The starting design is a 69-residue minibinder that sits against a largely helical site on an antitoxin Xre/MbcA/ParS-like toxin-binding domain-containing protein from Comamonadaceae. All structures and binding effects described here are computed predictions, not laboratory measurements.

Target: MRMTSNQVLTHSALRAGALLGLSHAALAQALGLDQSTASAMEHGLAELQGDTPSGQLALTLIKIYQSLTANVGGDEQACKQWVCSHNTGLVGTPALLMQSEGGLNAVLAYLQSMDAPQGR

Starting design: SEEEELRRRARRAMRNPENQRLARRMVGSKFGIDPDDIEADPDFLAEFMLFISDDPAEQRAMLDRLRPA

Structure prediction before any mutation:
Amino acid sequence: MRMTSNQVLTHSALRAGALLGLSHAALAQALGLDQSTASAMEHGLAELQGDTPSGQLALTLIKIYQSLTANVGGDEQACKQWVCSHNTGLVGTPALLMQSEGGLNAVLAYLQSMDAPQGR
Amino acid sequence: SEEEELRRRARRAMRNPENQRLARRMVGSKFGIDPDDIEADPDFLAEFMLFISDDPAEQRAMLDRLRPA
Repeated sequence: MRMTSNQVLTHSALRAGALLGLSHAALAQALGLDQSTASAMEHGLAELQGDTPSGQLALTLIKIYQSLTANVGGDEQACKQWVCSHNTGLVGTPALLMQSEGGLNAVLAYLQSMDAPQGR
Repeated sequence: SEEEELRRRARRAMRNPENQRLARRMVGSKFGIDPDDIEADPDFLAEFMLFISDDPAEQRAMLDRLRPA
């Protein structure tokens, strides 16, 4: 098999992180992974599992990407700009909040409850 | 619940290999994966396809376009 379910999850999470403009280090921190595990994932040597804490954080990240693109109409640059800009509703920068404890869930909840204020 | 019904519909639909191919194209297009490289099991494809859509109305419309199981 070329790509199993876990490998699709892993690739989708890495792709979502890249599309949001997260550095490899920021993505690893957001998923609760040490840098060696994250590097192995980038090289196809490790994978997330959906029933683990890091796998669940990856699903949340993917949902953030989906929700944000729906708000900005699929504009990749607008997504990246939003993620790196101060957001008054979140009282912080989404990229930094995503790296904090519970931050992915907070960003997702914000996006699901209201429009993103950046890029408009 | 509506959510449980949509998940059951998706799992049934994914028993049809043509719908698996459609789901692989959707996921691949979304995340830059060649659909021919995806060998994920049908239950994962069903759940992930629904997961990347937030709106039950869109999920219903998508399922209505799939082929019967």

The binder's second helix places K30 against target Y65 and Q66, and F31 against target S12, R15 and I62. The following loop runs along the target's N-terminal segment, pairing backbone to backbone with M3. The third helix lays F44, F48 and F51 across a surface that includes target V8, L59 and I62. Each trial mutates the best design so far, called the parent sequence.

Trial 1 combines A40M and F48H. Binder A40 meets target M3 and S5, while F48 rests on target V8, S12 and I62. When both mutations are applied, contact with the target should weaken. The variant has no reliably predicted placement. Crowding in the loop or added polarity in the helix could be responsible.

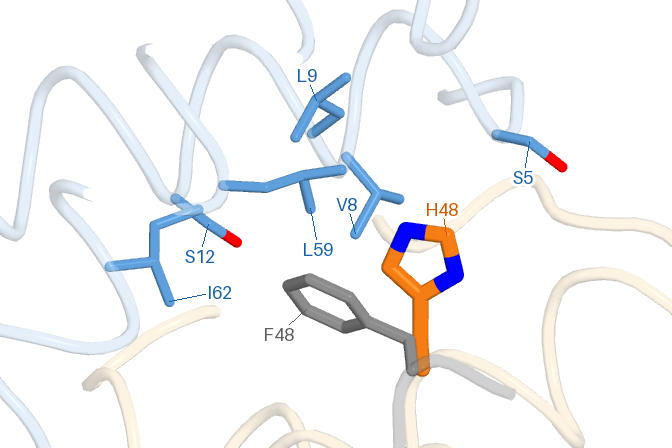
F48H overlaid on the parent's pose near target S5, V8, L9, S12, L59 and I62, with the old side chain gray, the new one orange and target residues blue. Only one of the repeated predictions is pictured each time, with dashes for its possible hydrogen bonds; a bond that most other predictions lack is treated as absent in the text.

Trial 2 changes the same phenylalanine alone, with F48D. The resulting complex is predicted to be looser than with the parent sequence. Its geometry is uncertain, but a carboxylate is costly to strip of water and probably suits the nonpolar surface of target V8 and I62 poorly.

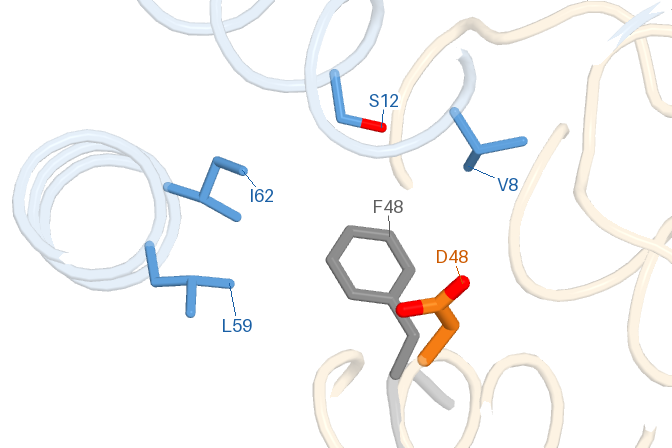
F48D overlaid on the parent's pose near target V8, S12, L59 and I62.

Trial 3 makes I33F in the loop, where isoleucine touches target M3 and H11. This mutation is expected to strengthen the complex greatly, and it is carried forward. The ring keeps both partners and also reaches target S12, suggesting a fuller fit. Elsewhere, binder D54 gains a hydrogen bond to target Q66, while F31 loses its backbone hydrogen bond to target H11.

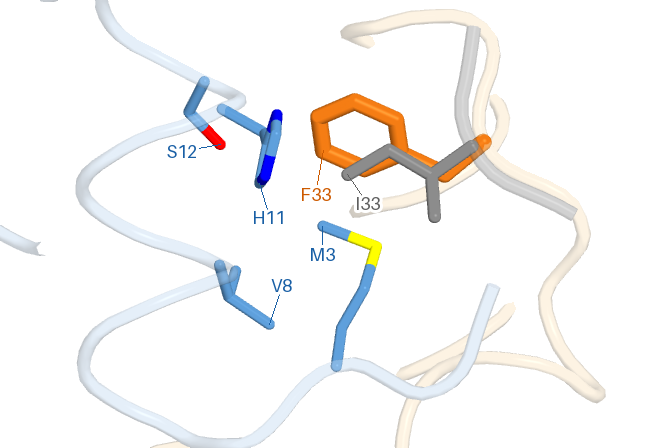
I33F beside target M3, V8, H11 and S12.

Trial 4 makes I52L in the third helix, at a residue whose backbone hydrogen-bonds to target Q66. With leucine in place, predicted binding strengthens, and the mutation joins the parent sequence. The backbone bond persists, and binder F31 now reaches target A16 and L19. The benefit may be indirect, since leucine generally favors a helix more than the beta-branched isoleucine does.

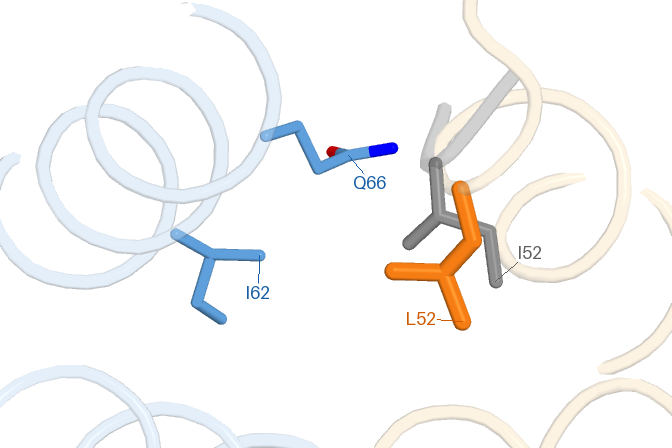
I52L beside target I62 and Q66.

Trial 5 makes F33L, replacing a ring that now lies against target M3, H11, S12 and R15. The modelled complex is much looser than the parent's, so F33 stays. Leucine retains only M3 and H11, and binder F31 loses target A16, L19 and Y65. In this setting, the ring seems to seat itself and its neighbor better than either leucine or isoleucine can.

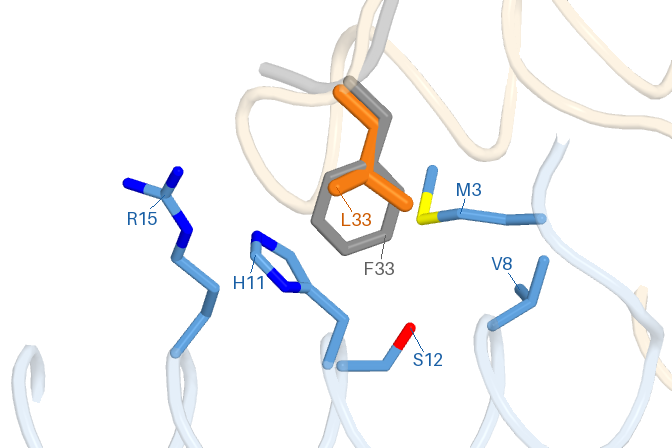
F33L beside target M3, V8, H11, S12 and R15.

Trial 6 pairs V27I in the second helix with D54V in the loop after the third. Binder V27 grazes target V8, and D54 has only glancing contact with target K63, Q66 and A70. The pair is expected to strengthen the complex, and both mutations are kept. I27 remains marginal, V54 finds no consistent partner, and binder F31 loses some packing, so the contacts do not explain the gain.

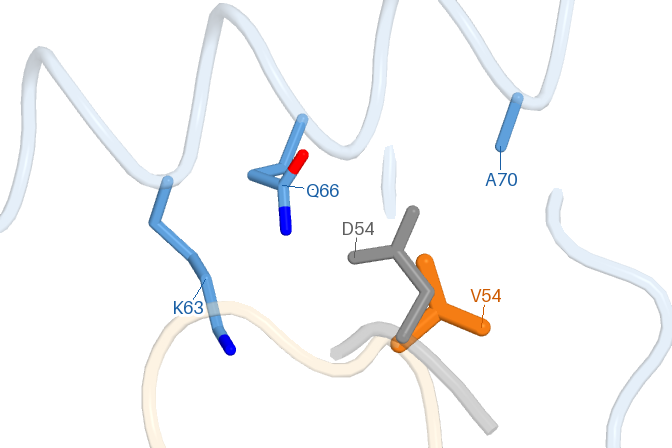
D54V beside target K63, Q66 and A70.

Trial 7 replaces two loop aspartates, with D37N and D41S. Binder D37 hydrogen-bonds to the backbone of target M1 and M3, and D41 bonds to target S5 through both backbone and side chain. When these mutations are applied, contact with the target should persist about unchanged, and the parent sequence is retained. The side-chain hydrogen bonds disappear while those from the binder's backbone survive, suggesting that the main chain does much of the work here.

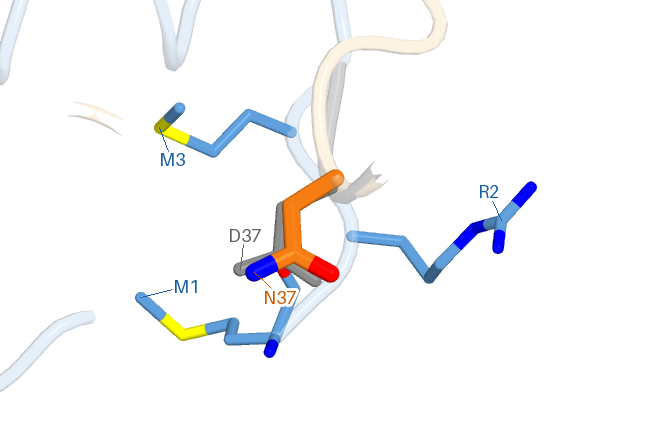
D37N beside target M1, R2 and M3.

Trial 8 combines D37W, beside target M1 and M3, with F51E, at a ring that covers target L59, I62 and K63. The complex bearing both is predicted to be far looser than the parent's. W37 lies against M1 and M3 without the hydrogen bond to M1. E51 forms a salt bridge with K63 but gives up L59 and I62. An ion pair may be poor compensation for nonpolar packing, although the tryptophan could also contribute.

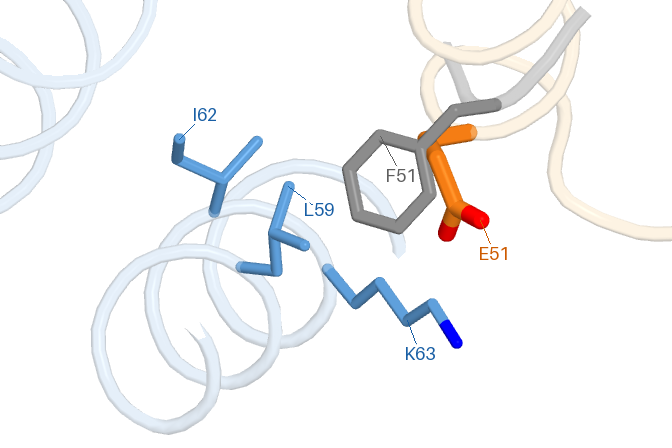
F51E beside target L59, I62 and K63.

Trial 9 makes L52Y, where the leucine's backbone bonds to target Q66. The mutation is expected to weaken the complex sharply. Tyrosine only brushes Q66, and binder K30 also loses its hydrogen bond to that residue. Binder F48 and F51 let go of target V8 and L59, respectively, suggesting that the bulky ring shifts the seating of the third helix.

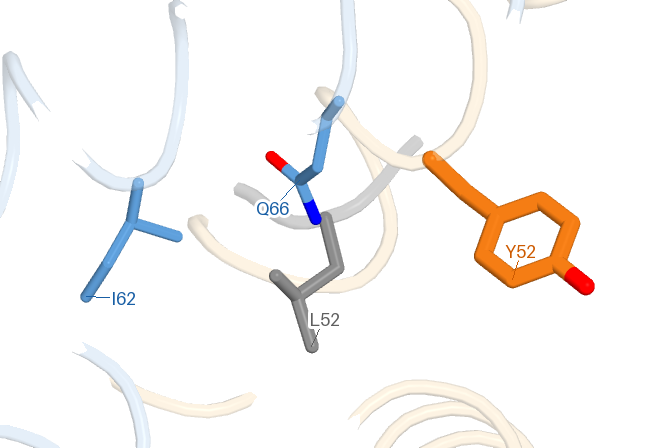
L52Y beside target I62 and Q66.

Trial 10 joins E39K with F44L. Binder E39 forms a salt bridge with target R2 and pairs with the M3 backbone, while F44 sits on target S5 and V8. With both changes, contact with the target should weaken greatly. No dependable arrangement emerges. Lysine may repel R2, and leucine may fill the ring's space poorly, but this trial cannot separate the two.

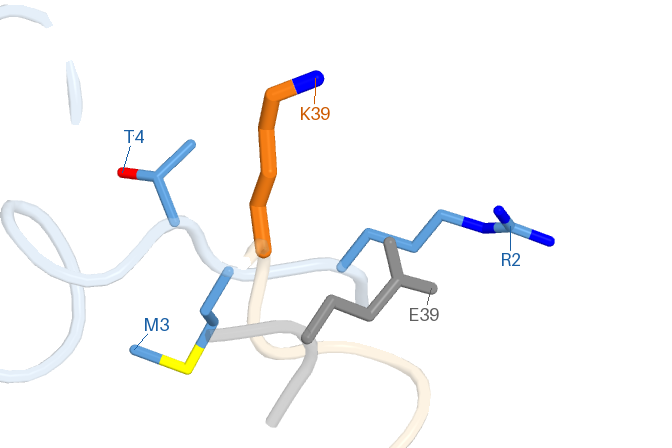
E39K beside target R2, M3 and T4.

Trial 11 makes D37M and A40W in the loop, where D37 holds target M1 and M3 and A40 tucks against target S5. The computed complex is far looser than with the parent sequence. Its new contacts cannot be assigned with confidence. Tryptophan plausibly needs more room than this close approach allows, though methionine may share the cost.

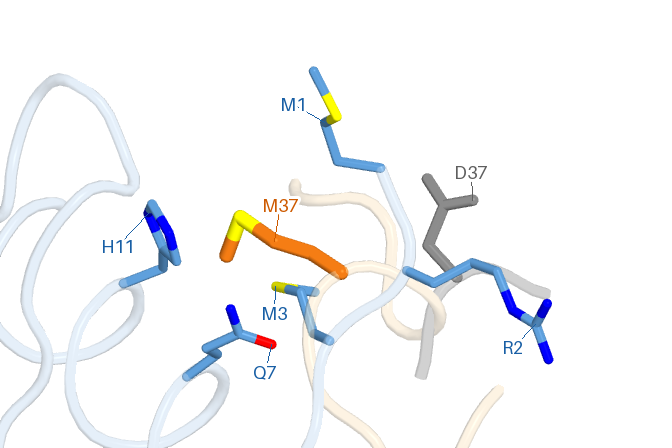
D37M overlaid on the parent's pose near target M1, R2, M3, Q7 and H11.

Trial 12 makes F51Q alone, at the ring spanning target L59, I62 and K63. This is expected to weaken the complex substantially. Glutamine still reaches L59 and K63 but misses I62, and the backbone hydrogen bonds from binder positions 51 and 53 to K63 are lost. As with glutamate, a polar side chain appears to be a poor partner for I62.

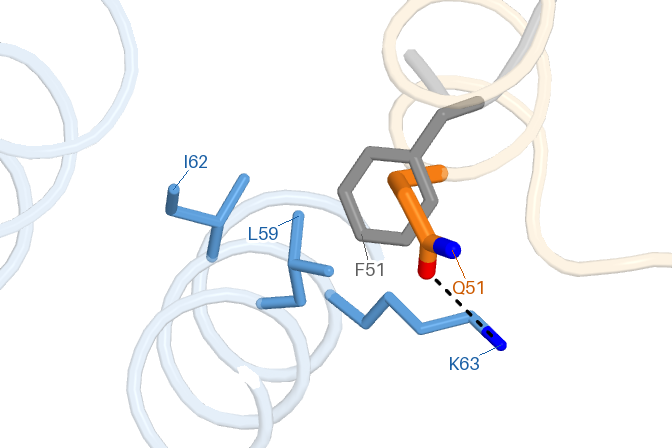
F51Q beside target L59, I62 and K63.

Trial 13 makes F44W, enlarging the ring that meets target S5 and V8. When the mutation is applied, predicted binding falls steeply. Tryptophan keeps both partners, but binder D41 loses its hydrogen bonds to S5, and F48 loses target S12. The larger ring probably fits only by displacing its neighbors.

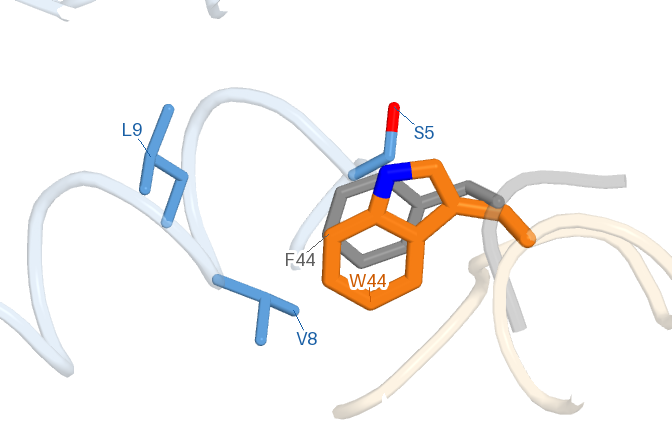
F44W beside target S5, V8 and L9.

Trial 14 combines D37E and E39K, at the acidic residues facing target M1, R2 and M3. The complex is predicted to be much looser than the parent's. Both new residues preserve the backbone pairing with M3, but the hydrogen bond to M1 and the salt bridge to R2 are gone. Since losing the M1 bond is tolerated in trial 7, the charge reversal beside R2 is the likelier cause, though it is not tested alone.

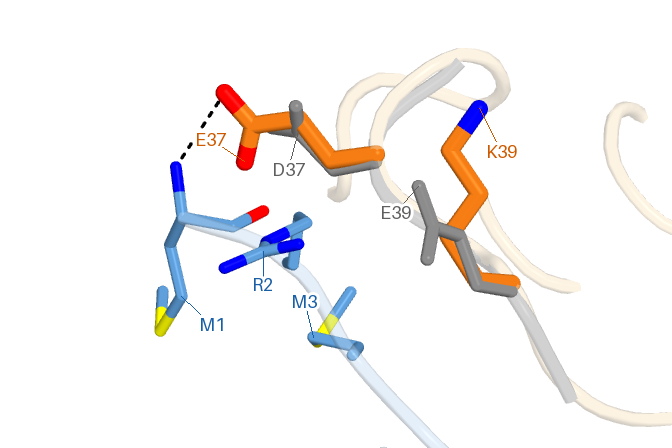
D37E and E39K beside target M1, R2 and M3.

Trial 15 pairs D37S with A40F, again changing the residues against target M1 and M3 and against S5. The pair is expected to weaken the complex severely. The binder's position is left unresolved. The resemblance to trial 11 suggests limited space at position 40, although each large residue tried there comes with a second mutation.

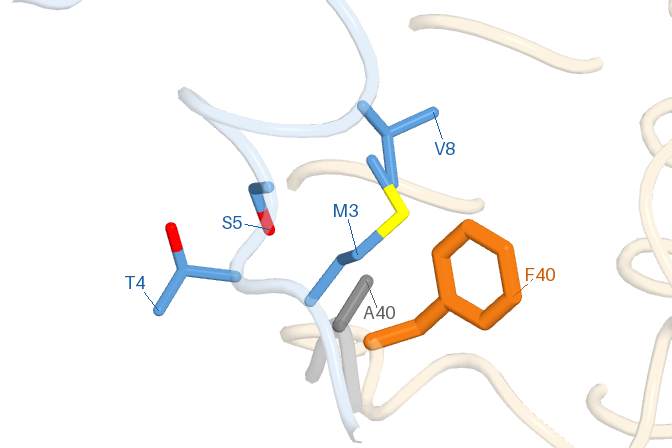
A40F overlaid on the parent's pose near target M3, T4, S5 and V8.

Trial 16 makes K30R and I38L. Binder K30 hydrogen-bonds to target Q66, and I38 lightly contacts target M3 and V8. With both applied, contact with the target should weaken greatly. There is no trustworthy structure to explain why. Both mutations conserve chemical character, so side-chain shape may matter at one or both positions.

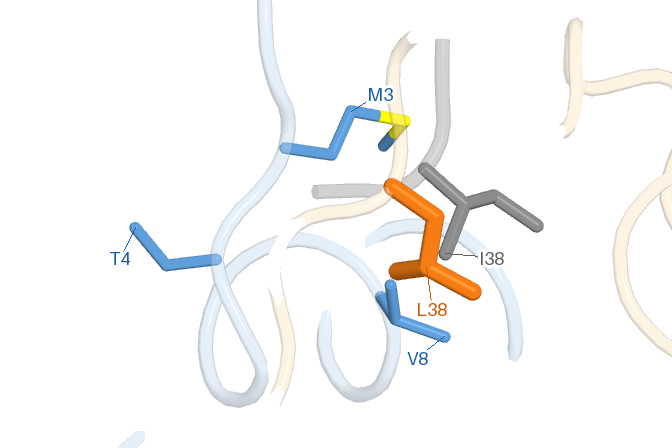
I38L overlaid on the parent's pose near target M3, T4 and V8.

Trial 17 makes F44M at the ring over target S5 and V8. The modelled complex is far looser than with the parent sequence, and it has no well-defined geometry. Taken with the tryptophan result, this suggests that the site favors a rigid, flat side chain of phenylalanine's size.

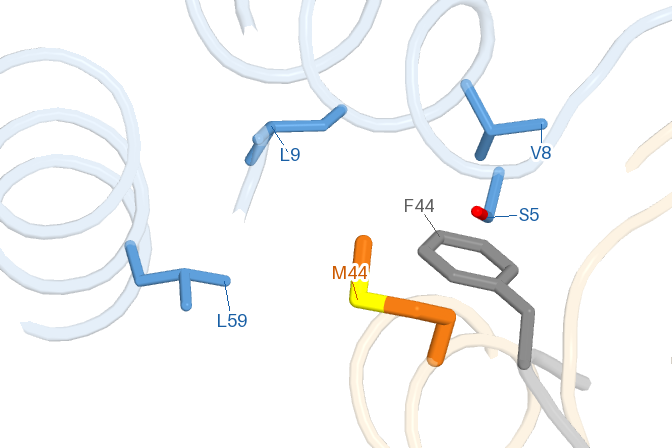
F44M beside target S5, V8, L9 and L59.

Trial 18 combines F33S and F51V. Binder F33 lies on target M3, H11 and S12, and F51 on target L59, I62 and K63. The pair is expected to strengthen the complex, and both mutations are carried forward. Serine makes little contact, while valine keeps a nonpolar surface against I62 and K63. Binder F31 regains its backbone bond to target H11, F44 reaches target L9, and F48 trades target V8 for L59. The smaller side chains may together let the remaining rings settle differently, making F33 dispensable, but neither mutation can be credited alone.

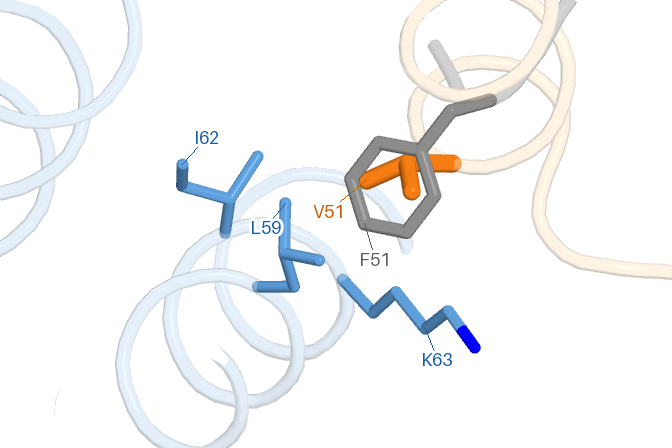
F51V beside target L59, I62 and K63.

This variant is the best of the series and is predicted to bind far better than the starting design. It differs from the start by V27I, I33S, F51V, I52L and D54V. Its interface is confidently modelled, with binder V54 now resting on target Q66 and Q112.

Final design: SEEEELRRRARRAMRNPENQRLARRMIGSKFGSDPDDIEADPDFLAEFMLVLSVDPAEQRAMLDRLRPA

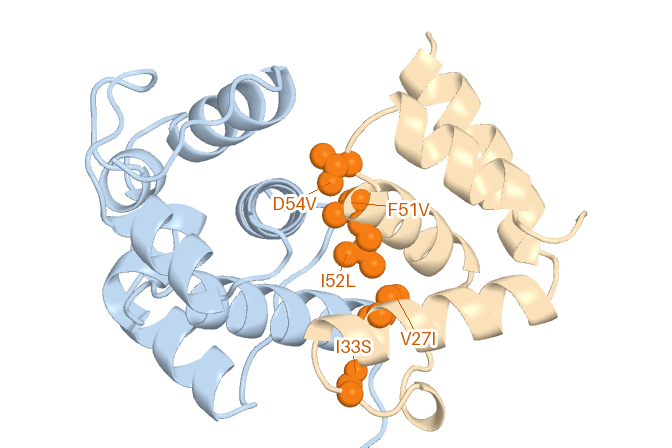
The whole final complex, with the target pale blue, the binder pale orange and the side chains that differ from the start shown as orange spheres.

Against this target, the predictions favor a binder that combines aromatic packing on the helices with backbone pairing along the N-terminus. Phenylalanines carry the packing: binder F31 on target S12, R15 and Y65, F44 on S5, V8 and L9, and F48 on S12, L59 and I62. Position 51 is best kept nonpolar and in touch with target I62, and leucine is preferred at 52, whose backbone joins K30 in bonding to target Q66. Position 33 depends on context: phenylalanine outranks isoleucine and leucine while F51 is present, yet serine together with V51 ranks higher still.

In the binder's loop, the predictions favor an acidic residue at 39 opposite target R2, a small residue at 40 against target S5, and aspartate or asparagine at 37. They also favor leaving K30 and I38 as they are, although all of these preferences rest on paired mutations. They disfavor a positive charge at 39, bulk at 40, polar or charged residues at 48 and 51, tyrosine at 52, and a larger or more flexible substitute for the ring at 44.